# Mutating a nanobody against a SnoaL-like domain-containing protein

The target, a SnoaL-like domain-containing protein: MNTRDVVNRYYELANRGEWNAWTDLFAEDQVMQEQLAGRVEGRETLRSMMAGFPDMYAEFHNVPQHVVVDGEQAAVVSRITARTHGGDTITAEVANYFRIVDGRIRYMANFHDTAPFAVLSGA

The starting nanobody: EVQLVESGGGLVQPGRSLTLSCAASGFKFFLNLPGWYRQAPGKQRELVAAILLQLTKYADSVKGRFTISRDNAKNSIYLQMNSLRPEDTALYYCAAKNLKSGETYWGQGTQVTVSS

Predicted structure:
């Protein structure tokens, strides 16, 4: 898969809640700089973390708004809409940076405002 | 079986520091909302600090003095308590709230006494 295909598949699988297949898009030695989780090293660490994702959100969508691809890099602005199991709604704009190597995500960064997510802590 | 075990309580003089630890077994702190609560005699249990991923929350009375942290590899959370005051005297509880069910698991508590 080329860079654009990998990025499209990333959002497609996330919006279907298919987190094992989503994780398979990442290189075995991937690094993610995640806004809420911090630094995540390795695909299998990421897979373990995503097993808990359905406990965190009752509904989750992450819809791409703007996509820029240049060689093995991509930048995406997307919109998250989510609902907690307690019924609270979360909306946030997200900037993602991707580096794709050999058809897999080798590095990813995720940036967004954290204030909308404070409801997860009961704030 | 789910267990939360606090340690690190004790008797200290005002102005000193203490570190509380809480180790979890039977579940992962990462997948829950962990925190520290305290209850002084005759008072209601109150939130002291909570941590979700990199998001932290503190009671106003402890801001700038207490720091919550987590170590996912040890499945543990910590409370660094600096500049302790007599009014910090309480039974301190480790807790974790399941984000899906809303259930809260509690430790047994560890006593902190700040006295001259």
């Amino acid at each position: 898969m080329n860079t654009r295909d990998v990025v499209n598949r990333y959002y497609e699988l996330a919006n279907r809640g298919e987190w094992n297949a989503w994780t398979d898009l990442f290189a075995e030695d991937q690094v993610m700089q995640e806004q809420l989780a911090g630094r995540v090293e390795g695909r299998e660490t990421l897979r373990s973390m995503m097993a808990g994702f359905p406990d965190m959100y009752a509904e989750f969508h992450n819809v791409p708004q703007h996509v820029v691809v240049d060689g093995e890099q991509a930048a995406v602005v997307s919109r998250i809409t989510a609902r907690t199991h307690g019924g609270d709604t979360i909306t946030a704009e997200v900037a993602n940076y991707f580096r794709i190597v050999d058809g897999r995500i080798r590095y990813m960064a995720n940036f967004h405002d954290t204030a909308p997510f404070a409801v997860l802590s009961g704030a | 079986e789910v267990q939360l075990v606090e340690s690190g309580g004790g008797l200290v003089q005002p102005g000193r520091s203490l570190t509380l630890s809480c180790a979890a077994s039977g579940f992962k702190f990462f997948l829950n909302l962990p925190g520290w609560y305290r209850q002084a005699p005759g008072k209601q249990r109150e939130l002291v600090a909570a941590i979700l991923l990199q998001l932290t929350k503190y009671a106003d009375s402890v801001k700038g003095r207490f720091t919550i942290s987590r170590d996912n590899a040890k499945n543990s959370i910590y409370l660094q308590m600096n500049s302790l005051r007599p009014e910090d005297t309480a039974l301190y509880y480790c807790a974790a709230k399941n984000l899906k069910s809303g259930e809260t698991y509690w430790g047994q508590g560890t006593q902190v006494t700040v006295s001259s």

The site combined a target loop around Leu36, a helical stretch from Met49 to Met56, a loop bearing His85, and the C-terminal segment from Phe117 to Ala123. It was largely hydrophobic, with a negative charge at Asp55. Both chains are numbered sequentially, without an antibody numbering scheme. All structures and outcomes here are predictions, with no measured affinities behind them.

## Design 1: Leu31Phe + Gln54Arg

Leu31Phe + Gln54Arg scored above the starting nanobody and became the running best. In CDR1, Leu31 had touched only the target's Gly52, whereas the larger phenylalanine also reached Met49 and Ala51. In CDR2, Arg54 kept the glutamine's main-chain hydrogen bond with target Leu36 and added a bond to the backbone of Gln35. Binder Leu55 also picked up target Leu120. Broader helix coverage or the extra bond could have helped, but neither mutation was tested alone.

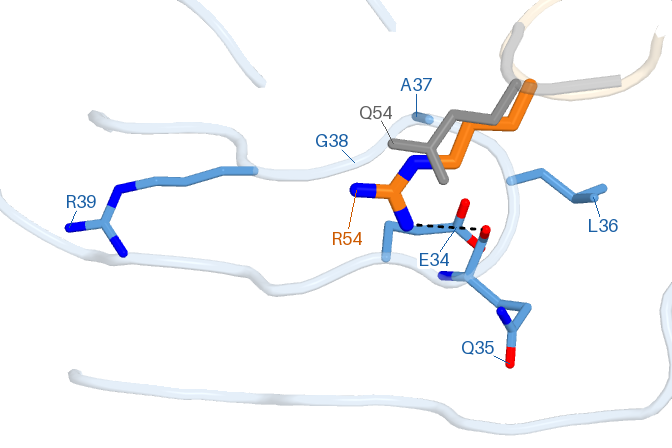
Gln54Arg beside target Gln35, Leu36 and Gly38, with the old side chain gray, the new one orange and target residues blue. Each close-up shows one of several predicted models, with close polar atoms joined by dashes; the discussion ignores those that don't recur across predictions.

## Design 2: Leu33Asp + Arg54Lys + Lys100Val

Leu33Asp + Arg54Lys + Lys100Val scored far below the running best, and the variant could not be placed reliably on the target. Binder Leu33 had rested against target Ser121 and Ala123, and binder Lys100 against Asp55 and His85. Putting a charge into the first contact or removing one from the second may have hurt, as may losing arginine's branched hydrogen-bonding group.

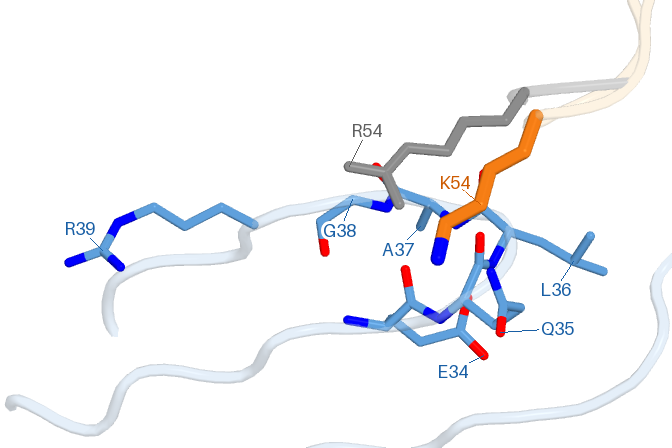
Arg54Lys overlaid on the earlier design's pose, beside target Glu34 through Arg39.

## Design 3: Phe30Tyr + Leu53Ile + Leu99Phe

With Phe30Tyr + Leu53Ile + Leu99Phe, the nanobody scored far below the running best. Previously, binder Phe30 had met target Met49, Leu53 had bridged target Leu36, Ala37 and Met56, and Leu99 had leaned on that same Met56. An added hydroxyl, a shifted branch or a bulky ring might have disturbed this hydrophobic fit, but no dependable complex emerged to show which.

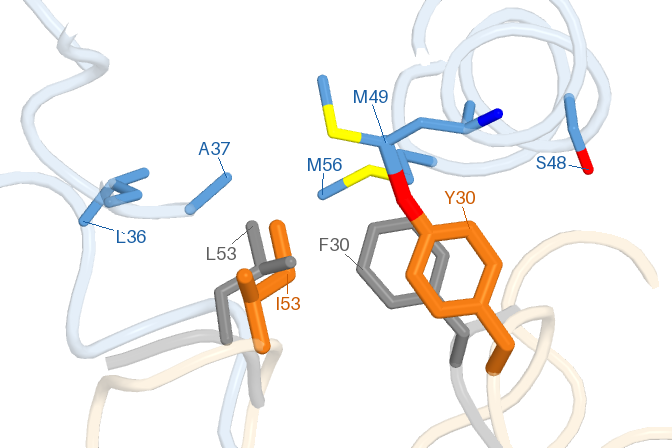
Leu53Ile and Phe30Tyr with target Leu36, Ala37, Met49 and Met56.

## Design 4: Phe30Ile + Lys57Asn + Gly102Leu

Phe30Ile + Lys57Asn + Gly102Leu scored above the running best, and all three were carried forward. Lys57 had simply lain against target Gly122. Asn57 hydrogen-bonded to the backbone of Ser121 and Gly122, a job well suited to a short amide. In CDR3, Leu102 reached target His85 and Gly86, where glycine had made no lasting contact. These gains presumably outweighed Ile30 letting go of target Met49.

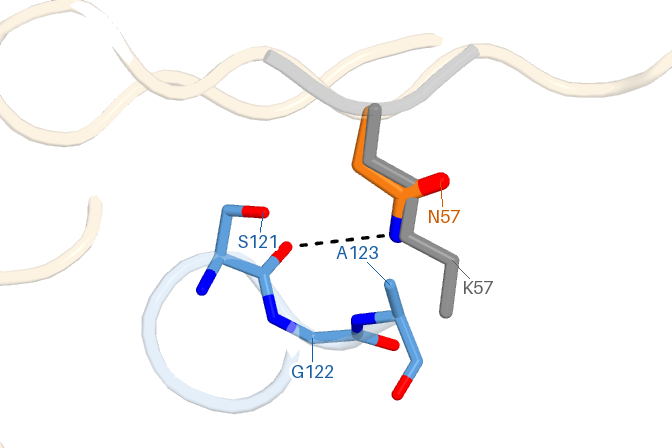
Lys57Asn beside target Ser121, Gly122 and Ala123.

## Design 5: Leu33Ile + Asn57Ser

The pair Leu33Ile + Asn57Ser scored far below the running best. Ile33 still met target Ser121, but Ser57 only grazed the target's tail and lost both hydrogen bonds, perhaps because serine was too short. Elsewhere, binder Leu52 gained target Ser121 while Leu55 lost target Leu120.

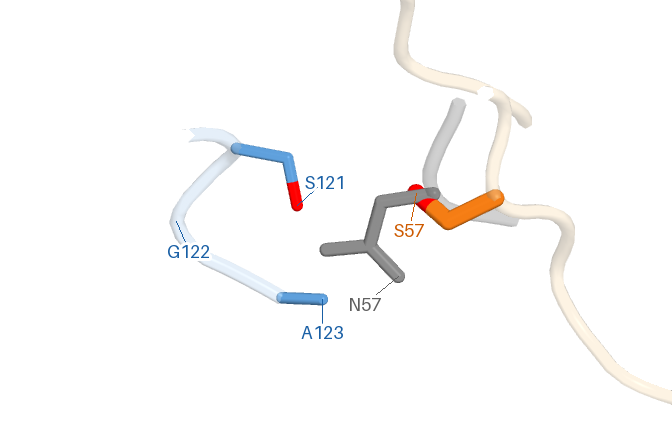
Asn57Ser next to target Ser121 through Ala123.

## Design 6: Arg54Trp + Lys100Ala

Arg54Trp + Lys100Ala scored far below the running best and yielded no trustworthy arrangement of the two proteins. A rigid indole replaced the flexible arginine beside target Gln35 and Leu36, while alanine removed most of the side chain that had met target Asp55 and His85. Either could have been costly.

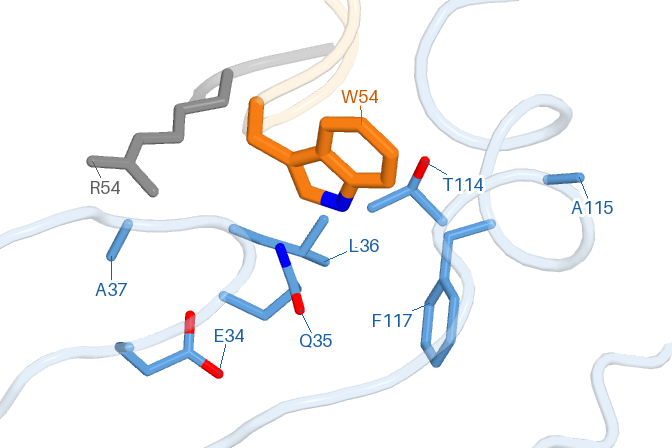
Arg54Trp overlaid on the earlier design's pose, near target Gln35, Leu36, Thr114 and Phe117.

## Design 7: Arg54Gln + Leu55Thr + Lys100Leu

Combining Arg54Gln + Leu55Thr + Lys100Leu gave a design that scored far below the running best. Its position on the target was uncertain. Leu55 had nestled among target Leu36, Phe117 and Leu120, a greasy patch that probably suited a small, polar threonine poorly. The other two mutations each removed a positive charge from the interface.

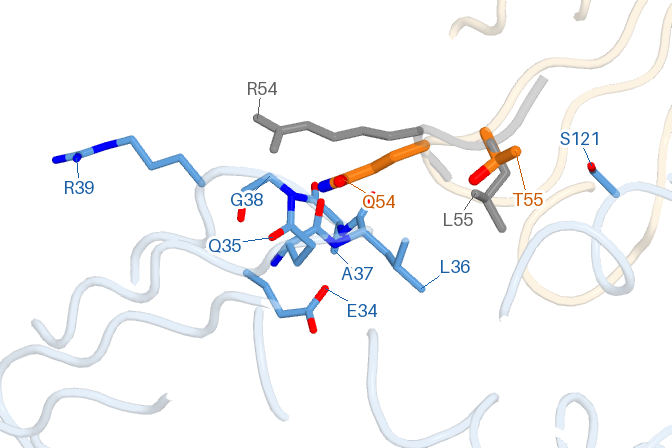
Leu55Thr and Arg54Gln overlaid on the earlier design's pose, with target Gln35, Leu36 and Ser121.

## Design 8: Thr56Ser + Leu99Val + Lys100Arg

Thr56Ser + Leu99Val + Lys100Arg scored far below the running best. Ser56 brushed target Ser121 as threonine had, and Val99 loosened leucine's contact with target Met56. Arg100 stayed against target Asp55 and His85 and even formed a salt bridge with Asp55. The contacts did not readily explain so large a drop, but a new salt bridge evidently guaranteed nothing.

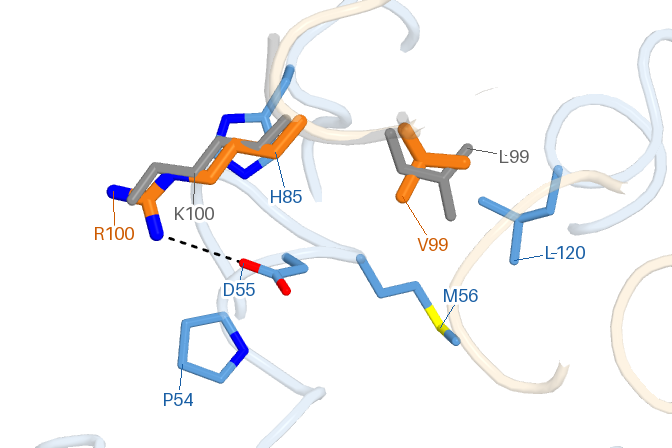
Lys100Arg and Leu99Val with target Asp55, Met56 and His85.

## Design 9: Arg54Tyr + Leu99Asn

The design carrying Arg54Tyr + Leu99Asn scored far below the running best, with no convincing placement. Tyrosine may have fitted the target's Leu36 loop less well than arginine, and asparagine put a polar amide where leucine had met the target's nonpolar Met56.

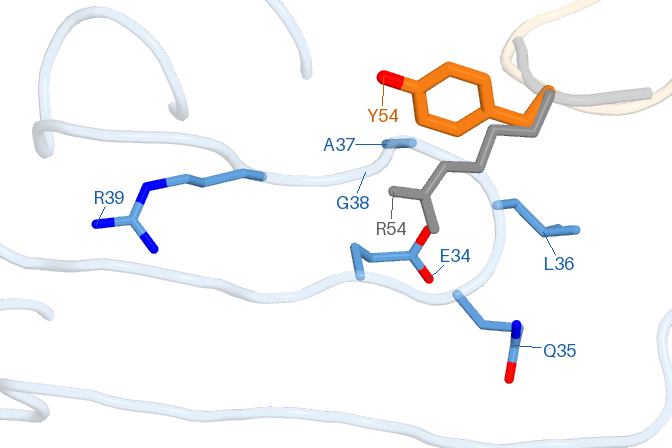
Arg54Tyr alongside target Glu34 through Arg39.

## Design 10: Asn57Arg + Leu102Gly

Asn57Arg + Leu102Gly scored far below the running best. The long Arg57 kept a hydrogen bond to the backbone of target Gly122 but lost the one to Ser121. Returning to Gly102 gave up target His85 and Gly86. Much of what design 4 had gained was undone, which likely accounted for the fall.

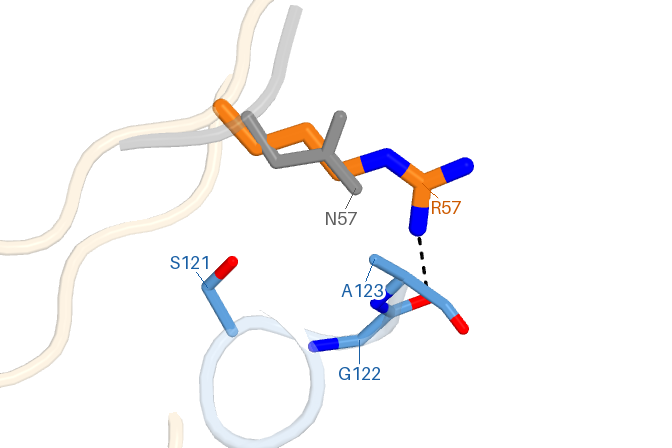
Asn57Arg with target Ser121, Gly122 and Ala123.

## Design 11: Asn57Asp + Leu99His

With Asn57Asp + Leu99His, the design scored far below the running best. His99 still lay against target Met56, but Asp57 lost hold of the target's tail. Aspartate resembles asparagine in shape, yet its charged side chain cannot donate hydrogen bonds, suggesting that the tail needed a donor. As in design 5, binder Leu52 gained target Ser121 and Leu55 lost target Leu120.

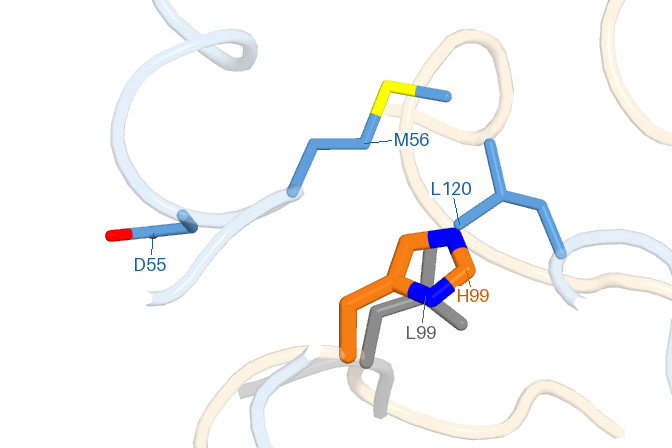
Leu99His near target Asp55, Met56 and Leu120.

## Design 12: Leu52His + Arg54Lys + Leu99Asn

Leu52His + Arg54Lys + Leu99Asn scored below the running best, though less steeply than the earlier losses. His52 kept target Leu120 and added Met56 and Ser121. Lys54 retained the main-chain bond to target Leu36 but not the bond to Gln35, and Asn99 only skimmed target Met56 and nearby residues. Two more polar side chains near that methionine may have offset histidine's wider reach.

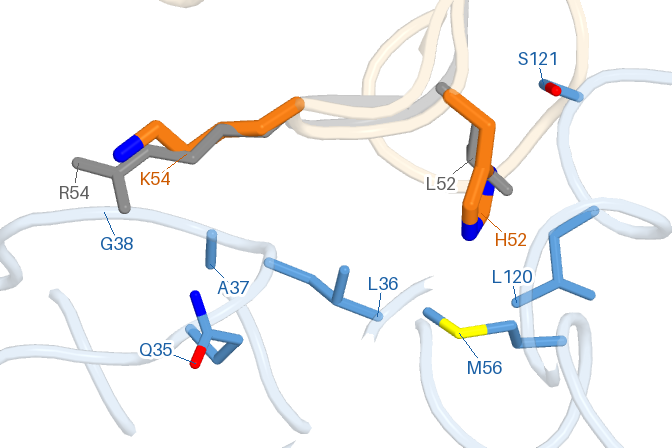
Arg54Lys and Leu52His with target Gln35, Leu36, Met56, Leu120 and Ser121.

## Design 13: Leu55Ala + Thr56Asn + Lys100His

Leu55Ala + Thr56Asn + Lys100His scored far below the running best and produced no reliable complex. Alanine was probably too small to span target Leu36, Phe117 and Leu120, and a mostly neutral histidine was a doubtful substitute for lysine beside target Asp55. Thr56 had made only a glancing contact with target Ser121.

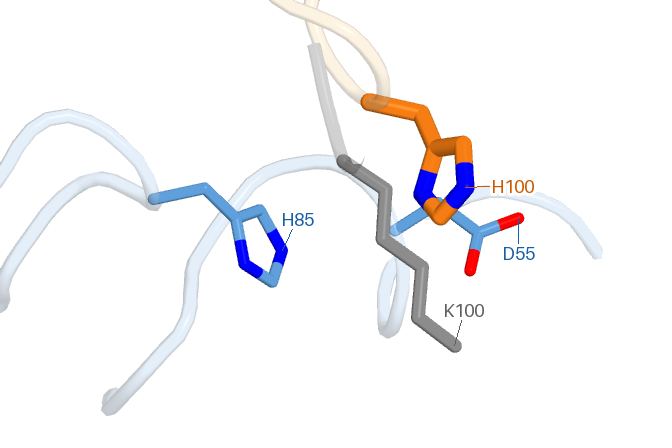
Lys100His beside target Asp55 and His85.

## Design 14: Lys28Ser + Pro34Val + Leu99Met

Lys28Ser + Pro34Val + Leu99Met scored above the running best and replaced it. Binder positions 28 and 34 had no persistent target contact before or after, and Met99 traded leucine's firm contact with target Met56 for light touches on Asp55, Met56, His85 and Leu120.

The gains appeared elsewhere: Phe31 reached target Phe53, and Lys100 formed a salt bridge with target Asp55. Meanwhile, Arg54 lost its bond to target Gln35 and Leu102 lost target Gly86. The nanobody's loops may have resettled, but no single mutation could be credited.

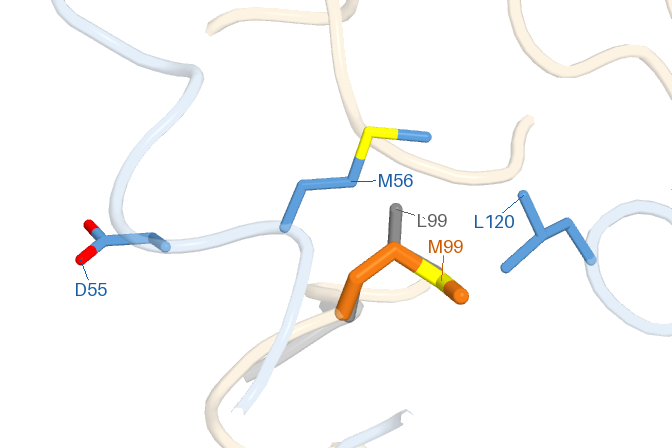
Leu99Met with target Asp55, Met56 and Leu120.

## Design 15: Phe29Ile + Asn32Trp

Phe29Ile + Asn32Trp scored above the running best, and both were kept. Neither CDR1 position steadily touched the target with its old or new side chain, so the contacts left the gain unexplained. An effect on loop shape was one possibility.

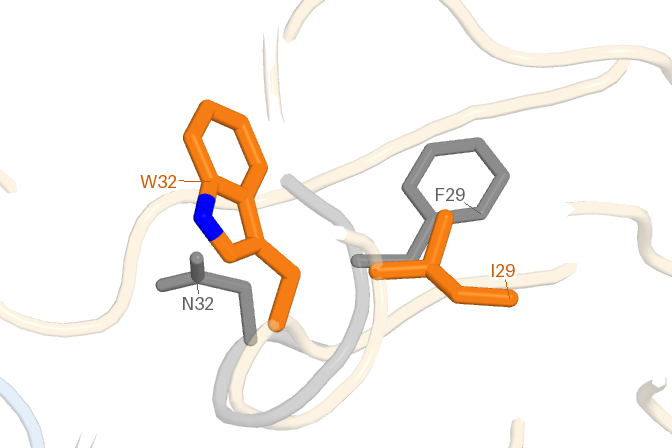
Phe29Ile and Asn32Trp, with no target residue near enough to draw.

## Design 16: Phe31Pro + Arg54Gly

Phe31Pro + Arg54Gly scored far below the running best. Phe31 had covered target Met49, Gly52, Phe53 and Met56, of which proline kept only Gly52. Gly54 preserved the main-chain bond with target Leu36 but lost the packing against Leu36 and Gly38. Binder Lys100 also exchanged its salt bridge with target Asp55 for a main-chain hydrogen bond. Stripping side-chain contact from two patches was the likely cost.

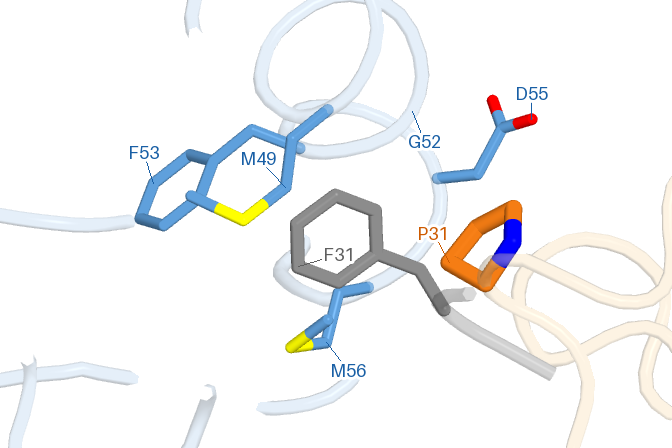
Phe31Pro against target Met49, Gly52, Phe53 and Met56.

## The resulting nanobody

Design 15 was the overall best, scoring far above the start with a confidently predicted interface. It accumulated Lys28Ser + Phe29Ile + Phe30Ile + Leu31Phe + Asn32Trp + Pro34Val + Gln54Arg + Lys57Asn + Leu99Met + Gly102Leu.

Its sequence: EVQLVESGGGLVQPGRSLTLSCAASGFSIIFWLVGWYRQAPGKQRELVAAILLRLTNYADSVKGRFTISRDNAKNSIYLQMNSLRPEDTALYYCAAKNMKSLETYWGQGTQVTVSS

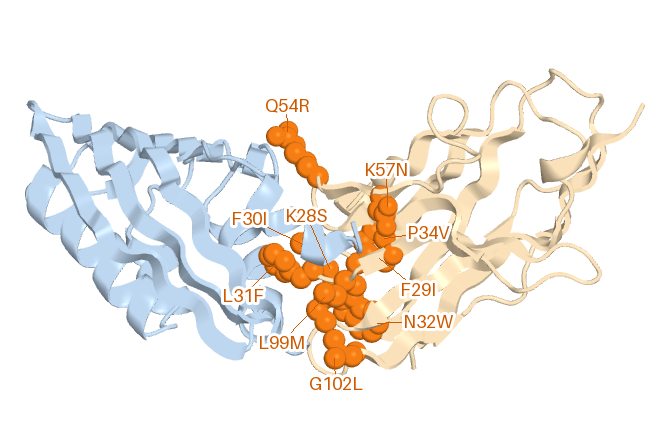
The whole final complex, with the target pale blue, the binder pale orange and side chains that differ from the start as orange spheres.

## What this target wants from a binder

The predictions favored broad hydrophobic coverage. An aromatic Phe31 lay along the target's Met49 to Met56 helix, joined by binder Ile30 and Leu52. Binder Leu53 and Leu55 shared target Leu36, with Leu55 extending to Phe117 and Leu120. Leu33 met target Ser121, and Leu102 met target His85.

They also favored specific polar residues: Arg54 along the target's Leu36 loop, Asn57 hydrogen-bonding to the backbone of target Ser121 and Gly122, and a positive Lys100 beside target Asp55.

Designs that shrank Phe31 or Leu55, or replaced Arg54, Asn57 or Lys100 even with similar residues, all scored lower. Because every mutation came with others, these are patterns rather than isolated effects. Within that limit, the predictions favored leaving those anchors intact and varying neighboring loop positions that made little direct contact.